The target is a YlxR family protein from Bacillota, and the sequence used here may be just one domain of it: MKAKREVKRMCVGCGEMFDKRELIRVVKSPEGEVSLDLTGKKNGRGAYVCNNPECLKKARKRKSIERAFSMKIEDAVYDKMEEEITNAKG

The binder is a nanobody (VHH), which starts as: QVQLQESGGGLVQAGGSLRLSCVASGRSVDDLYMVWFRQAPGKERKFVAAILRRNPGYAESVKGRFTISRDNAKNTVHLQMNSLKPEDTAVYYCHSTDLDDGKPYWGKGTQVTVSS

Folding the sequences together gives this model.
């Protein structure tokens, strides 16, 4: 197993620093689509949020993701992401 | 293929404590996004707590009373539930998302009943 350097990122909701692998990635695709990226494999620019609904709600209120991506994010996109974090439909 | 098995549910008086466990097999808990949900009869399944490696998160209704943790040696995630209230009565489900392929997995659930 190869040793890996820890990469820290800020949660855009609470503002605390975590190992990148401890956060859920929000991705802006090359086509401009914003979604959650649970595997970390989606192409695009990333912002990071804790794995709980409160941090995404804080980021939504503060517009932290919109600033990071320099774009407006529609309520429906936020609603879908909040459902995905809390989604039990499996 | 991931399998999840919950344990630790039961009947407890209000103000009491229970410790739930979810044992994972087939994958290390380091490679899983682990979540506890609960479902009261006739209600929607609701998020309770999650842990991603060392980063826990909680629903507001349980913050300060419940603690989620990992035991990597036993490949287990725990939910310590303190100061239990009748409204905590539900079936508690362990859920995981495999961080490599995104596939979801569910445990069978464990009943928690809090009497007044």
């Amino acid at each position: 197993m190869k040793a890996k350097r820890e990469v820290k990122r800020m949660c855009v909701g609470c503002g605390e620093m975590f190992d990148k692998r401890e956060l859920i990635r929000v991705v802006k695709s090359p086509e401009g689509e914003v979604s959650l990226d649970l595997t970390g494999k989606k192409n695009g620019r990333g912002a990071y949020v804790c794995n709980n609904p409160e941090c995404l709600k804080k980021a939504r209120k503060r517009k932290s993701i919109e600033r990071a991506f320099s774009m407006k994010i529609e309520d429906a996109v936020y609603d879908k992401m909040e459902e995905e974090i809390t989604n039990a439909k499996g | 293929q991931v399998q999840l098995q919950e344990s630790g549910g039961g009947l407890v008086q209000a103000g009491g404590s229970l410790r739930l466990s979810c044992v994972a097999s087939g994958r290390s808990v380091d490679d899983l996004y682990m979540v506890w949900f609960r479902q009261a009869p006739g209600k929607e399944r609701k998020f309770v707590a999650a842990i991603l490696r060392r980063n826990p998160g909680y629903a507001e209704s349980v913050k300060g009373r419940f603690t989620i943790s990992r035991d990597n040696a036993k490949n287990t995630v725990h939910l310590q539930m303190n100061s239990l209230k009748p409204e905590d009565t539900a079936v508690y489900y362990c859920h995981s998302t495999d961080l490599d392929d995104g596939k979801p997995y569910w445990g069978k659930g464990t009943q928690v009943t809090v009497s007044s």

The site combines charged helix residues (Arg21, Glu22, Glu54), nonpolar strand residues (Phe18, Leu23, Ile24) and largely polar loops around Thr39, Asn51 and Thr86. Numbering is sequential along each chain and follows no antibody scheme. All structures here are predicted, and every verdict on binding is computed from their interfaces, not measured. Each trial modifies the baseline, the best design so far. At first that is the starting nanobody, which cannot be placed reliably on the target.

In trial 1, Ala50→Lys in CDR2 is likely a setback for predicted binding. A methyl group gives way to a long, positively charged side chain that needs room and either water or a polar partner. Neither version docks convincingly, so contacts cannot explain the result. Ala50 stays.

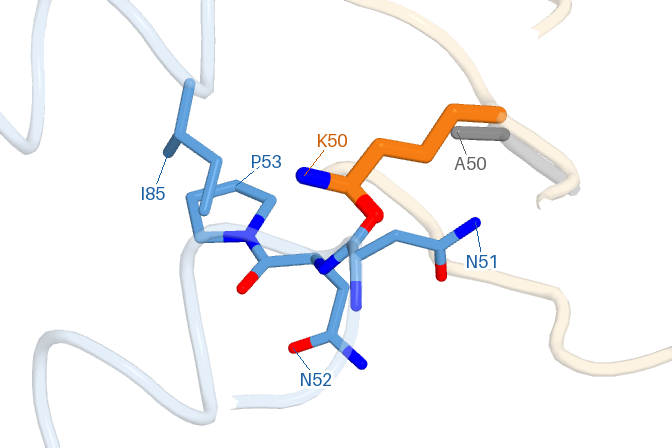
Ala50→Lys, with the old side chain in gray, the new one in orange, and target Asn51, Asn52, Pro53 and Ile85 in blue. Here and below, any dashes link polar atoms that lie close in one sampled model; some don't hold up in repeat predictions, and the text doesn't count them.

Trial 2 pairs Ala50→Met with Gly57→Tyr, both in CDR2, and this variant is predicted to bind worse. Both substitutions add bulk, and replacing glycine also restricts the backbone. The extra hydrophobic surface yields no dependable binding mode, and both are dropped.

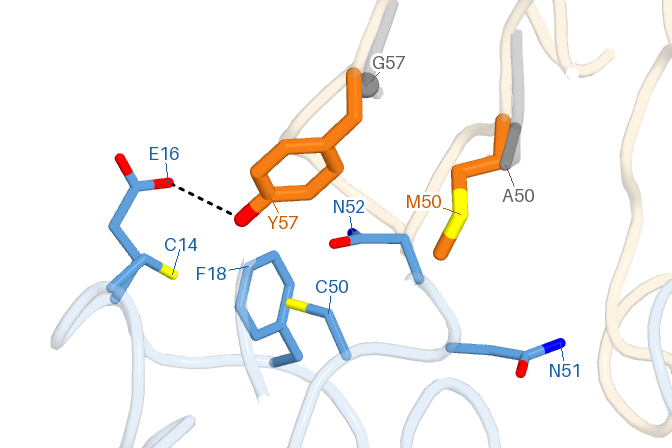
Gly57→Tyr and Ala50→Met near target Phe18, Cys50, Asn51 and Asn52, with the old binder laid onto the new pose.

Trial 3 compares Pro56→Gln in CDR2 plus Asp100→Tyr in CDR3 with the baseline, and the computed outcome is negative for binding. One loop loses a rigid proline while the other trades a negative charge for an aromatic ring. Placement remains uncertain, leaving the cause open, and neither is kept.

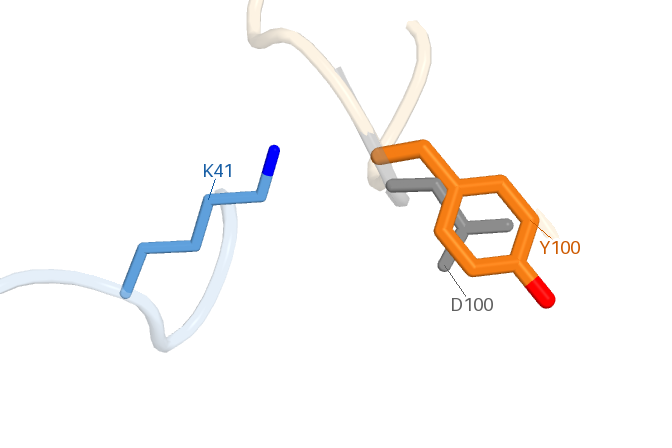
Asp100→Tyr with target Lys41.

Trial 4 evaluates Arg53→Asn in CDR2 with Thr97→Val in CDR3, and the prediction is unfavorable. The first shortens a side chain and removes its positive charge, while the second replaces a hydroxyl with a methyl. There are no trustworthy contacts to interpret, and the baseline stands.

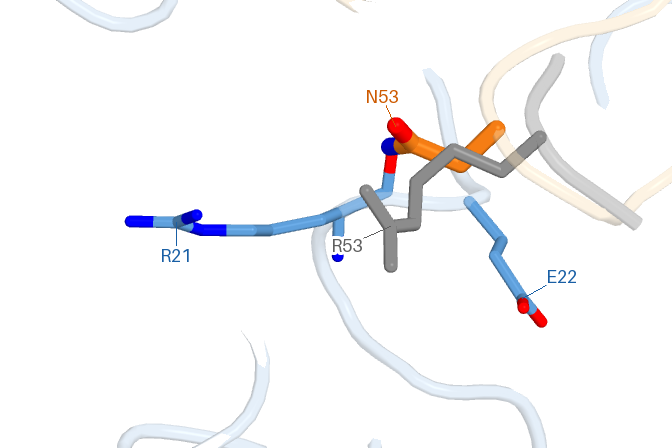
Arg53→Asn beside target Arg21 and Glu22.

In trial 5, with Leu52→Met and Gly57→Ala in CDR2, predicted binding strength seems lower than for the baseline. Methionine is a more flexible hydrophobic residue than leucine, and alanine permits fewer backbone shapes than glycine. The nanobody still has no settled orientation, and the pair is discarded.

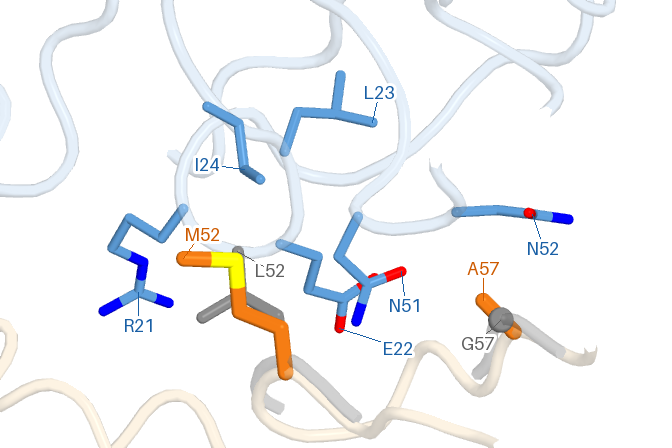
Leu52→Met and Gly57→Ala near target Glu22, Leu23, Asn51 and Asn52.

In trial 6, incorporating Leu99→Val and Asp101→Glu into CDR3 is expected to reduce affinity. Both preserve chemical character, shortening a hydrophobic side chain and lengthening an acidic one. Without a credible complex we cannot say why this hurts, and the starting design remains the baseline.

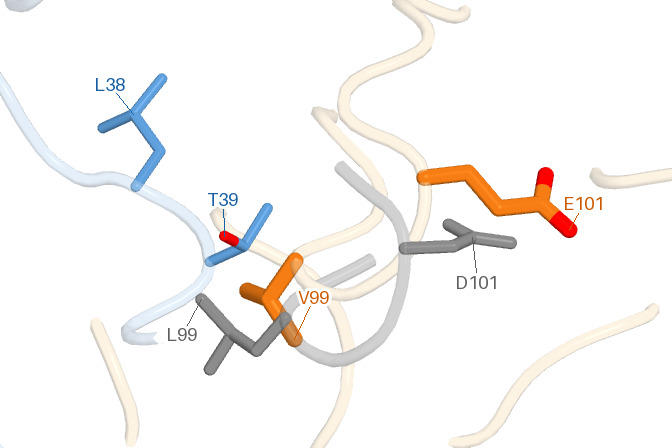
Leu99→Val and Asp101→Glu with target Leu38 and Thr39.

In trial 7, Tyr33→Arg in CDR1 together with Arg53→Tyr in CDR2 is likely an improvement in predicted binding. The nanobody now takes up a definite position. Its Arg33 lies against target Asn51 and hydrogen bonds both to that residue and to the backbone of target Ile85. Its Tyr53 rests on target Arg21 and Glu22, with a hydrogen bond to Arg21.

Arginine offers hydrogen bond donors on a long arm, well suited to reaching amide and backbone oxygens. Tyrosine can cover the carbon stems of charged side chains, and it may also relieve repulsion between the former Arg53 and target Arg21. The credit cannot be divided, and both enter the baseline.

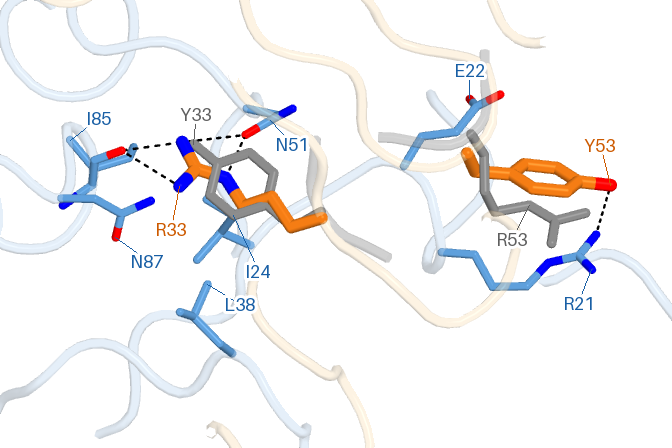
Tyr33→Arg and Arg53→Tyr among target Arg21, Glu22, Asn51 and Ile85.

Trial 8 makes Leu52→Ile and Asn55→Asp in CDR2, and the modelled interface binds worse. In the baseline, Leu52 sits against target Glu22, Leu23 and Asn51, while Asn55 touches target Phe18 and Glu22 and hydrogen bonds to the Glu22 backbone. The variant no longer docks reliably. Aspartate lacks asparagine's side-chain donor and would bring a negative charge next to that glutamate, a plausible cause that this pair does not isolate. Neither is kept.

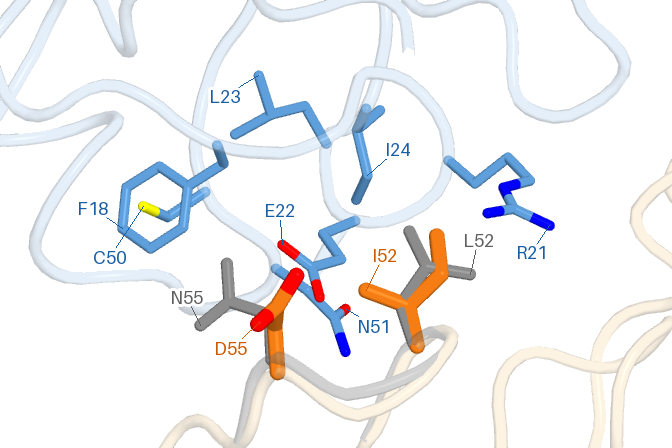
Asn55→Asp and Leu52→Ile laid onto the earlier design's pose, near target Phe18, Glu22, Leu23 and Asn51.

Trial 9 sets Asp101→Glu alone against the baseline, and the computed outcome is flat for binding. Either acid at this CDR3 position only grazes target Thr39, so extra length seems to offer little. A salt bridge appears elsewhere, between binder Lys63 and target Glu54, without a net benefit. Asp101 stays.

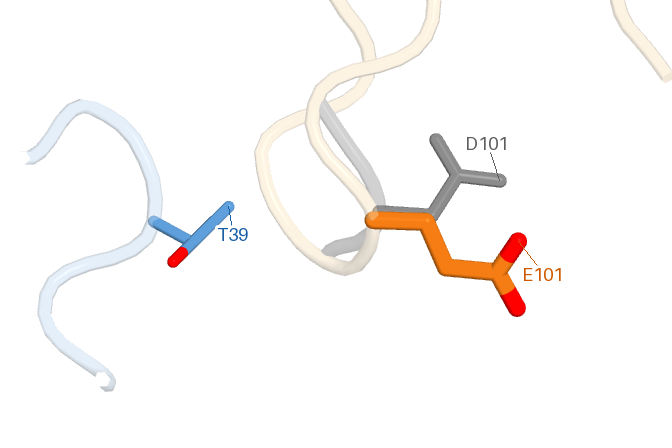
Asp101→Glu beside target Thr39.

Trial 10 tests Arg33→Leu in CDR1 with Leu99→Ser in CDR3, and the prediction is strongly unfavorable. The complex loses its defined arrangement. A leucine side chain cannot supply the hydrogen bonds that Arg33 makes to target Asn51 and Ile85, which may account for the loss. Binder Leu99 only brushes target Leu38 and Thr39, but its replacement could matter too. Both are rejected.

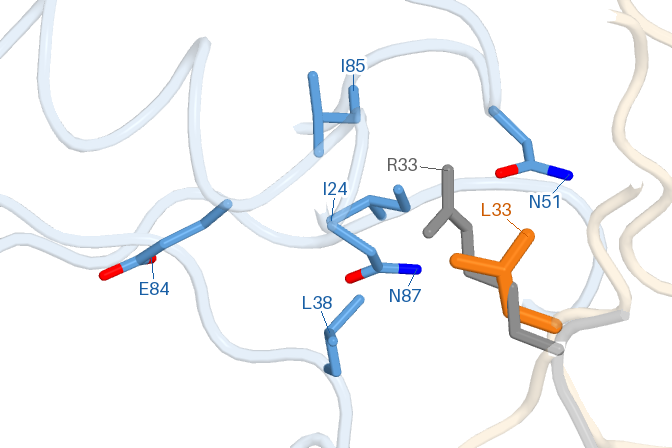
Arg33→Leu laid onto the earlier design's pose, near target Ile24, Asn51 and Ile85.

In trial 11, with Leu52→Ile in CDR2 and Asp100→Glu in CDR3, predicted binding strength seems level with the baseline. Ile52 keeps contact with target Glu22 and Asn51 but loses Leu23. Glu100 retains the hydrogen bond from its backbone to target Lys41 and adds a salt bridge to it, presumably through longer reach. Meanwhile binder Tyr53 loses its hydrogen bond to target Arg21. Gains and losses may cancel, and the baseline is unchanged. Isoleucine being tolerated here points toward Asp55 as the problem in trial 8.

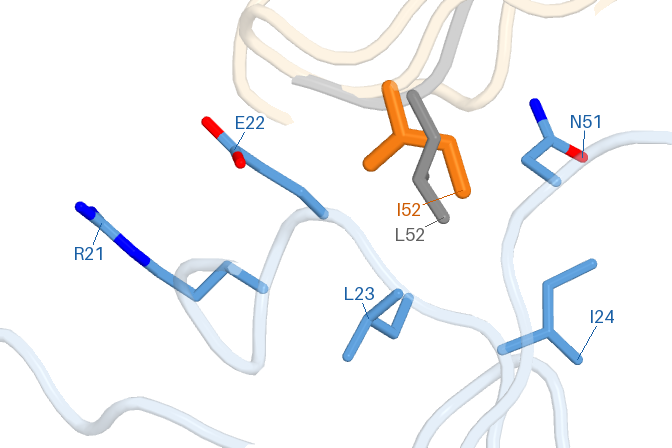
Leu52→Ile with target Glu22, Leu23, Ile24 and Asn51.

In trial 12, incorporating Arg33→Lys in CDR1 and Tyr53→Met in CDR2 is predicted to reduce affinity. Lysine reproduces arginine's contacts with target Asn51 and Ile85. Methionine still lies on target Arg21 and Glu22, but without the hydrogen bond to Arg21. That bond also disappears in trial 11 at no net cost, so it may not be the whole explanation. The flat groups of arginine and tyrosine may simply fit better, and both residues remain.

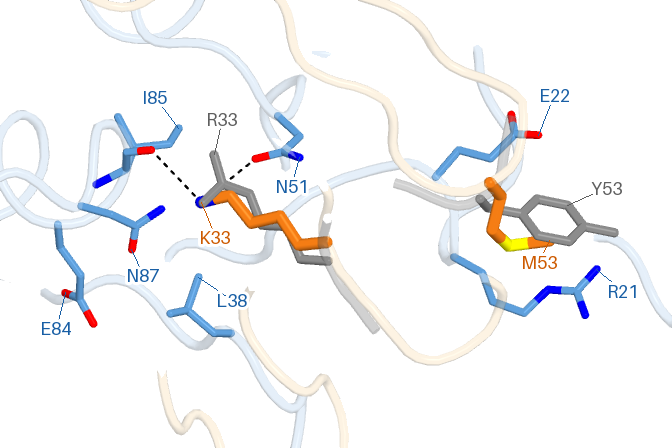
Arg33→Lys and Tyr53→Met among target Arg21, Glu22, Asn51 and Ile85.

In trial 13, Asn55→Leu in CDR2 is likely an improvement in computed binding. Leucine gives up the hydrogen bond to the backbone of target Glu22, but stays against Phe18 and Glu22 and also reaches Cys50. Its own backbone hydrogen bonds to target Asn51. A side chain of similar size but nonpolar character probably suits the phenylalanine and cysteine better, which also fits the poor showing of the aspartate variant. Leu55 joins the baseline.

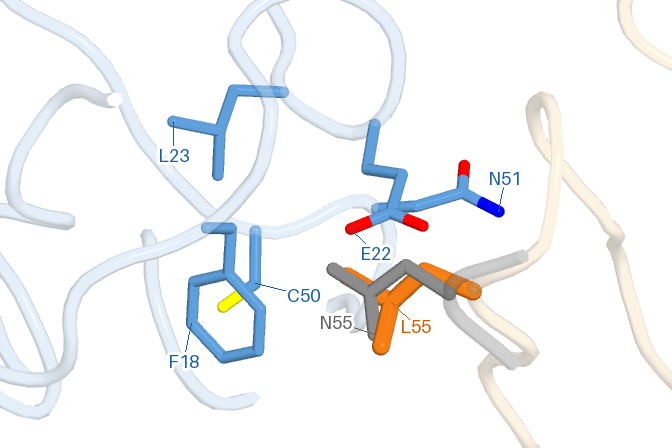
Asn55→Leu beside target Phe18, Glu22, Cys50 and Asn51.

Trial 14 combines Thr97→Met and Asp101→Ser in CDR3, and the variant is predicted to bind far worse. Thr97 makes only glancing contact with target Leu38, as does Asp101 with target Thr39, yet the variant cannot be positioned with confidence. Such light contacts do not explain so large a loss, though a change in loop shape might. Neither substitution is retained.

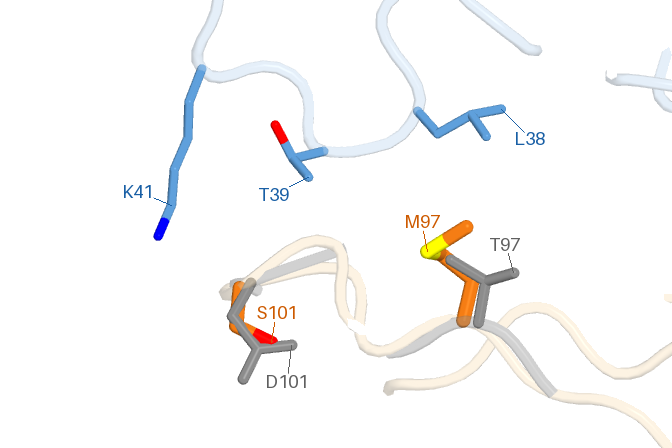
Thr97→Met and Asp101→Ser with target Leu38, Thr39 and Lys41.

Trial 15 compares Val35→Phe in CDR1 plus Pro104→Ala in CDR3 with the baseline, and the computed outcome is strongly positive for binding. Val35 has no consistent contact, whereas the phenylalanine ring reaches target Asn51 and Thr86. Ala104 lies against target Asn87, where proline touched Gly90.

The surroundings adjust as well. New hydrogen bonds link the binder's Arg54 backbone to target Glu22, its His95 to the backbone of target Thr86, and its Gly102 backbone to target Asn87. Binder Phe37, Phe47 and Leu52 lose contact with target Asn87, Thr86 and Leu23, respectively. The ring may fill a gap while removing proline lets CDR3 settle, but their effects are not separated. Both are carried forward.

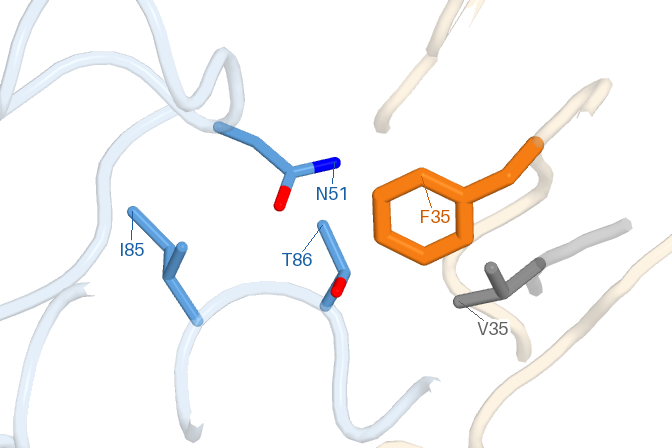
Val35→Phe with target Asn51, Ile85 and Thr86.

Trial 16 evaluates Phe35→Trp in CDR1 with Gly57→Ala in CDR2, and the prediction is very unfavorable. Tryptophan exchanges the packing against target Asn51 and Thr86 for a hydrogen bond to the Asn51 backbone. Ala57 presses on target Asn52, which glycine hardly reached. Elsewhere, the hydrogen bonds from binder His95 and Gly102 vanish, as does the contact of binder Phe37 with target Ala88. Added bulk at either position may push the nanobody off this target loop. Phe35 and Gly57 stay.

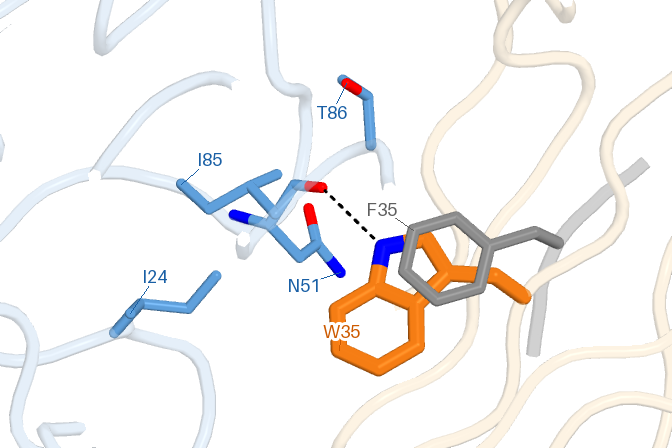
Phe35→Trp near target Ile24, Asn51, Ile85 and Thr86.

In trial 17, with Tyr58→Leu in CDR2 and Thr97→Ser in CDR3, predicted binding strength seems far lower than for the baseline. Tyr58 only skims target Asn52 and Glu54, and Thr97 now lightly touches target Thr86 and Asn87. The variant nevertheless has no reliable placement. These residues may support the nanobody's own structure, since their target contacts explain little. The baseline stands.

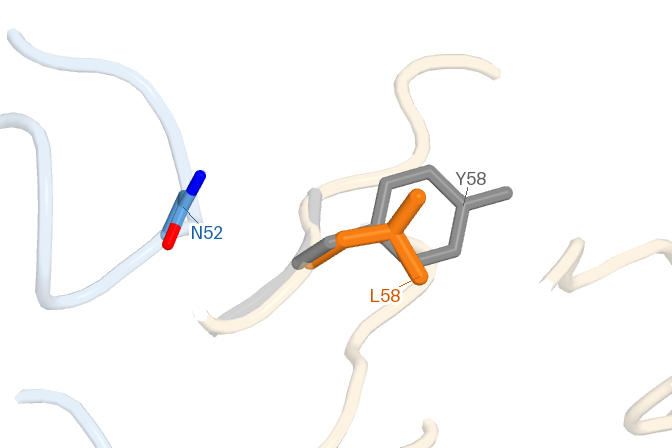
Tyr58→Leu laid onto the earlier design's pose, beside target Asn52.

In trial 18, incorporating Leu99→Glu into CDR3 is expected to reduce affinity sharply. Leucine has only marginal contact with target Leu38 and Thr39, but with glutamate the docking becomes uncertain. The contacts offer no clear reason. Perhaps leucine helps organize the loop, which would fit the losses seen with valine and serine, although those came with other substitutions. Leu99 stays.

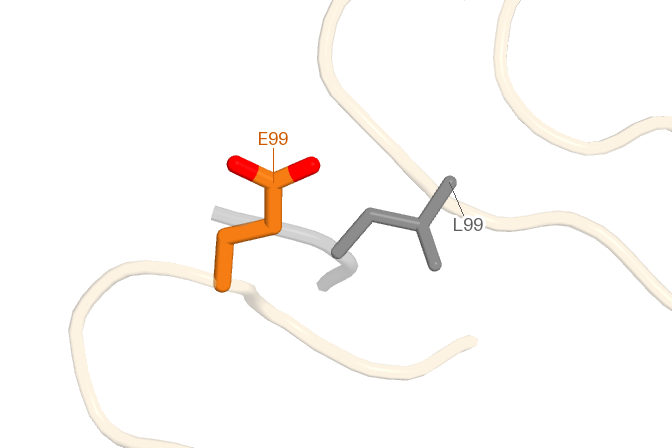
Leu99→Glu, with no target residue close enough to be drawn.

The best design overall comes from trial 15 and carries Tyr33→Arg, Val35→Phe, Arg53→Tyr, Asn55→Leu and Pro104→Ala. Its interface is modelled with confidence, and it is predicted to bind far better than the start. Its sequence is: QVQLQESGGGLVQAGGSLRLSCVASGRSVDDLRMFWFRQAPGKERKFVAAILYRLPGYAESVKGRFTISRDNAKNTVHLQMNSLKPEDTAVYYCHSTDLDDGKAYWGKGTQVTVSS

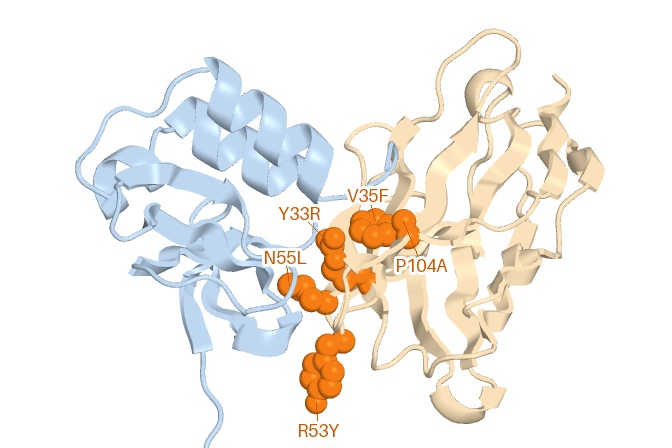
The whole final complex, with the target in pale blue, the binder in pale orange, and side chains that differ from the start as orange spheres.

The predictions favor a binder that surrounds target Asn51 and engages the patches on either side. In CDR1, that means a long hydrogen bond donor, Arg33, reaching target Asn51 and the Ile85 backbone, and an aromatic ring the size of Phe35 against target Asn51 and Thr86. In CDR2, they favor a branched hydrophobic residue at 52, tyrosine at 53 over target Arg21 and Glu22, and nonpolar Leu55 against target Phe18. The target loop from Thr86 to Ala88 is held by hydrogen bonds from binder His95 and Gly102, by the small Ala104, and by the framework aromatics Phe37 and Trp106.

The predictions argue most directly against an acid at binder position 99. With less certainty, because the substitutions came in pairs, they disfavor an acid at 55, a nonpolar residue at 33, extra bulk at 50 or 57, tryptophan at 35, and replacing Tyr58 or Thr97. Even a binder residue that scarcely meets this target may be costly to change.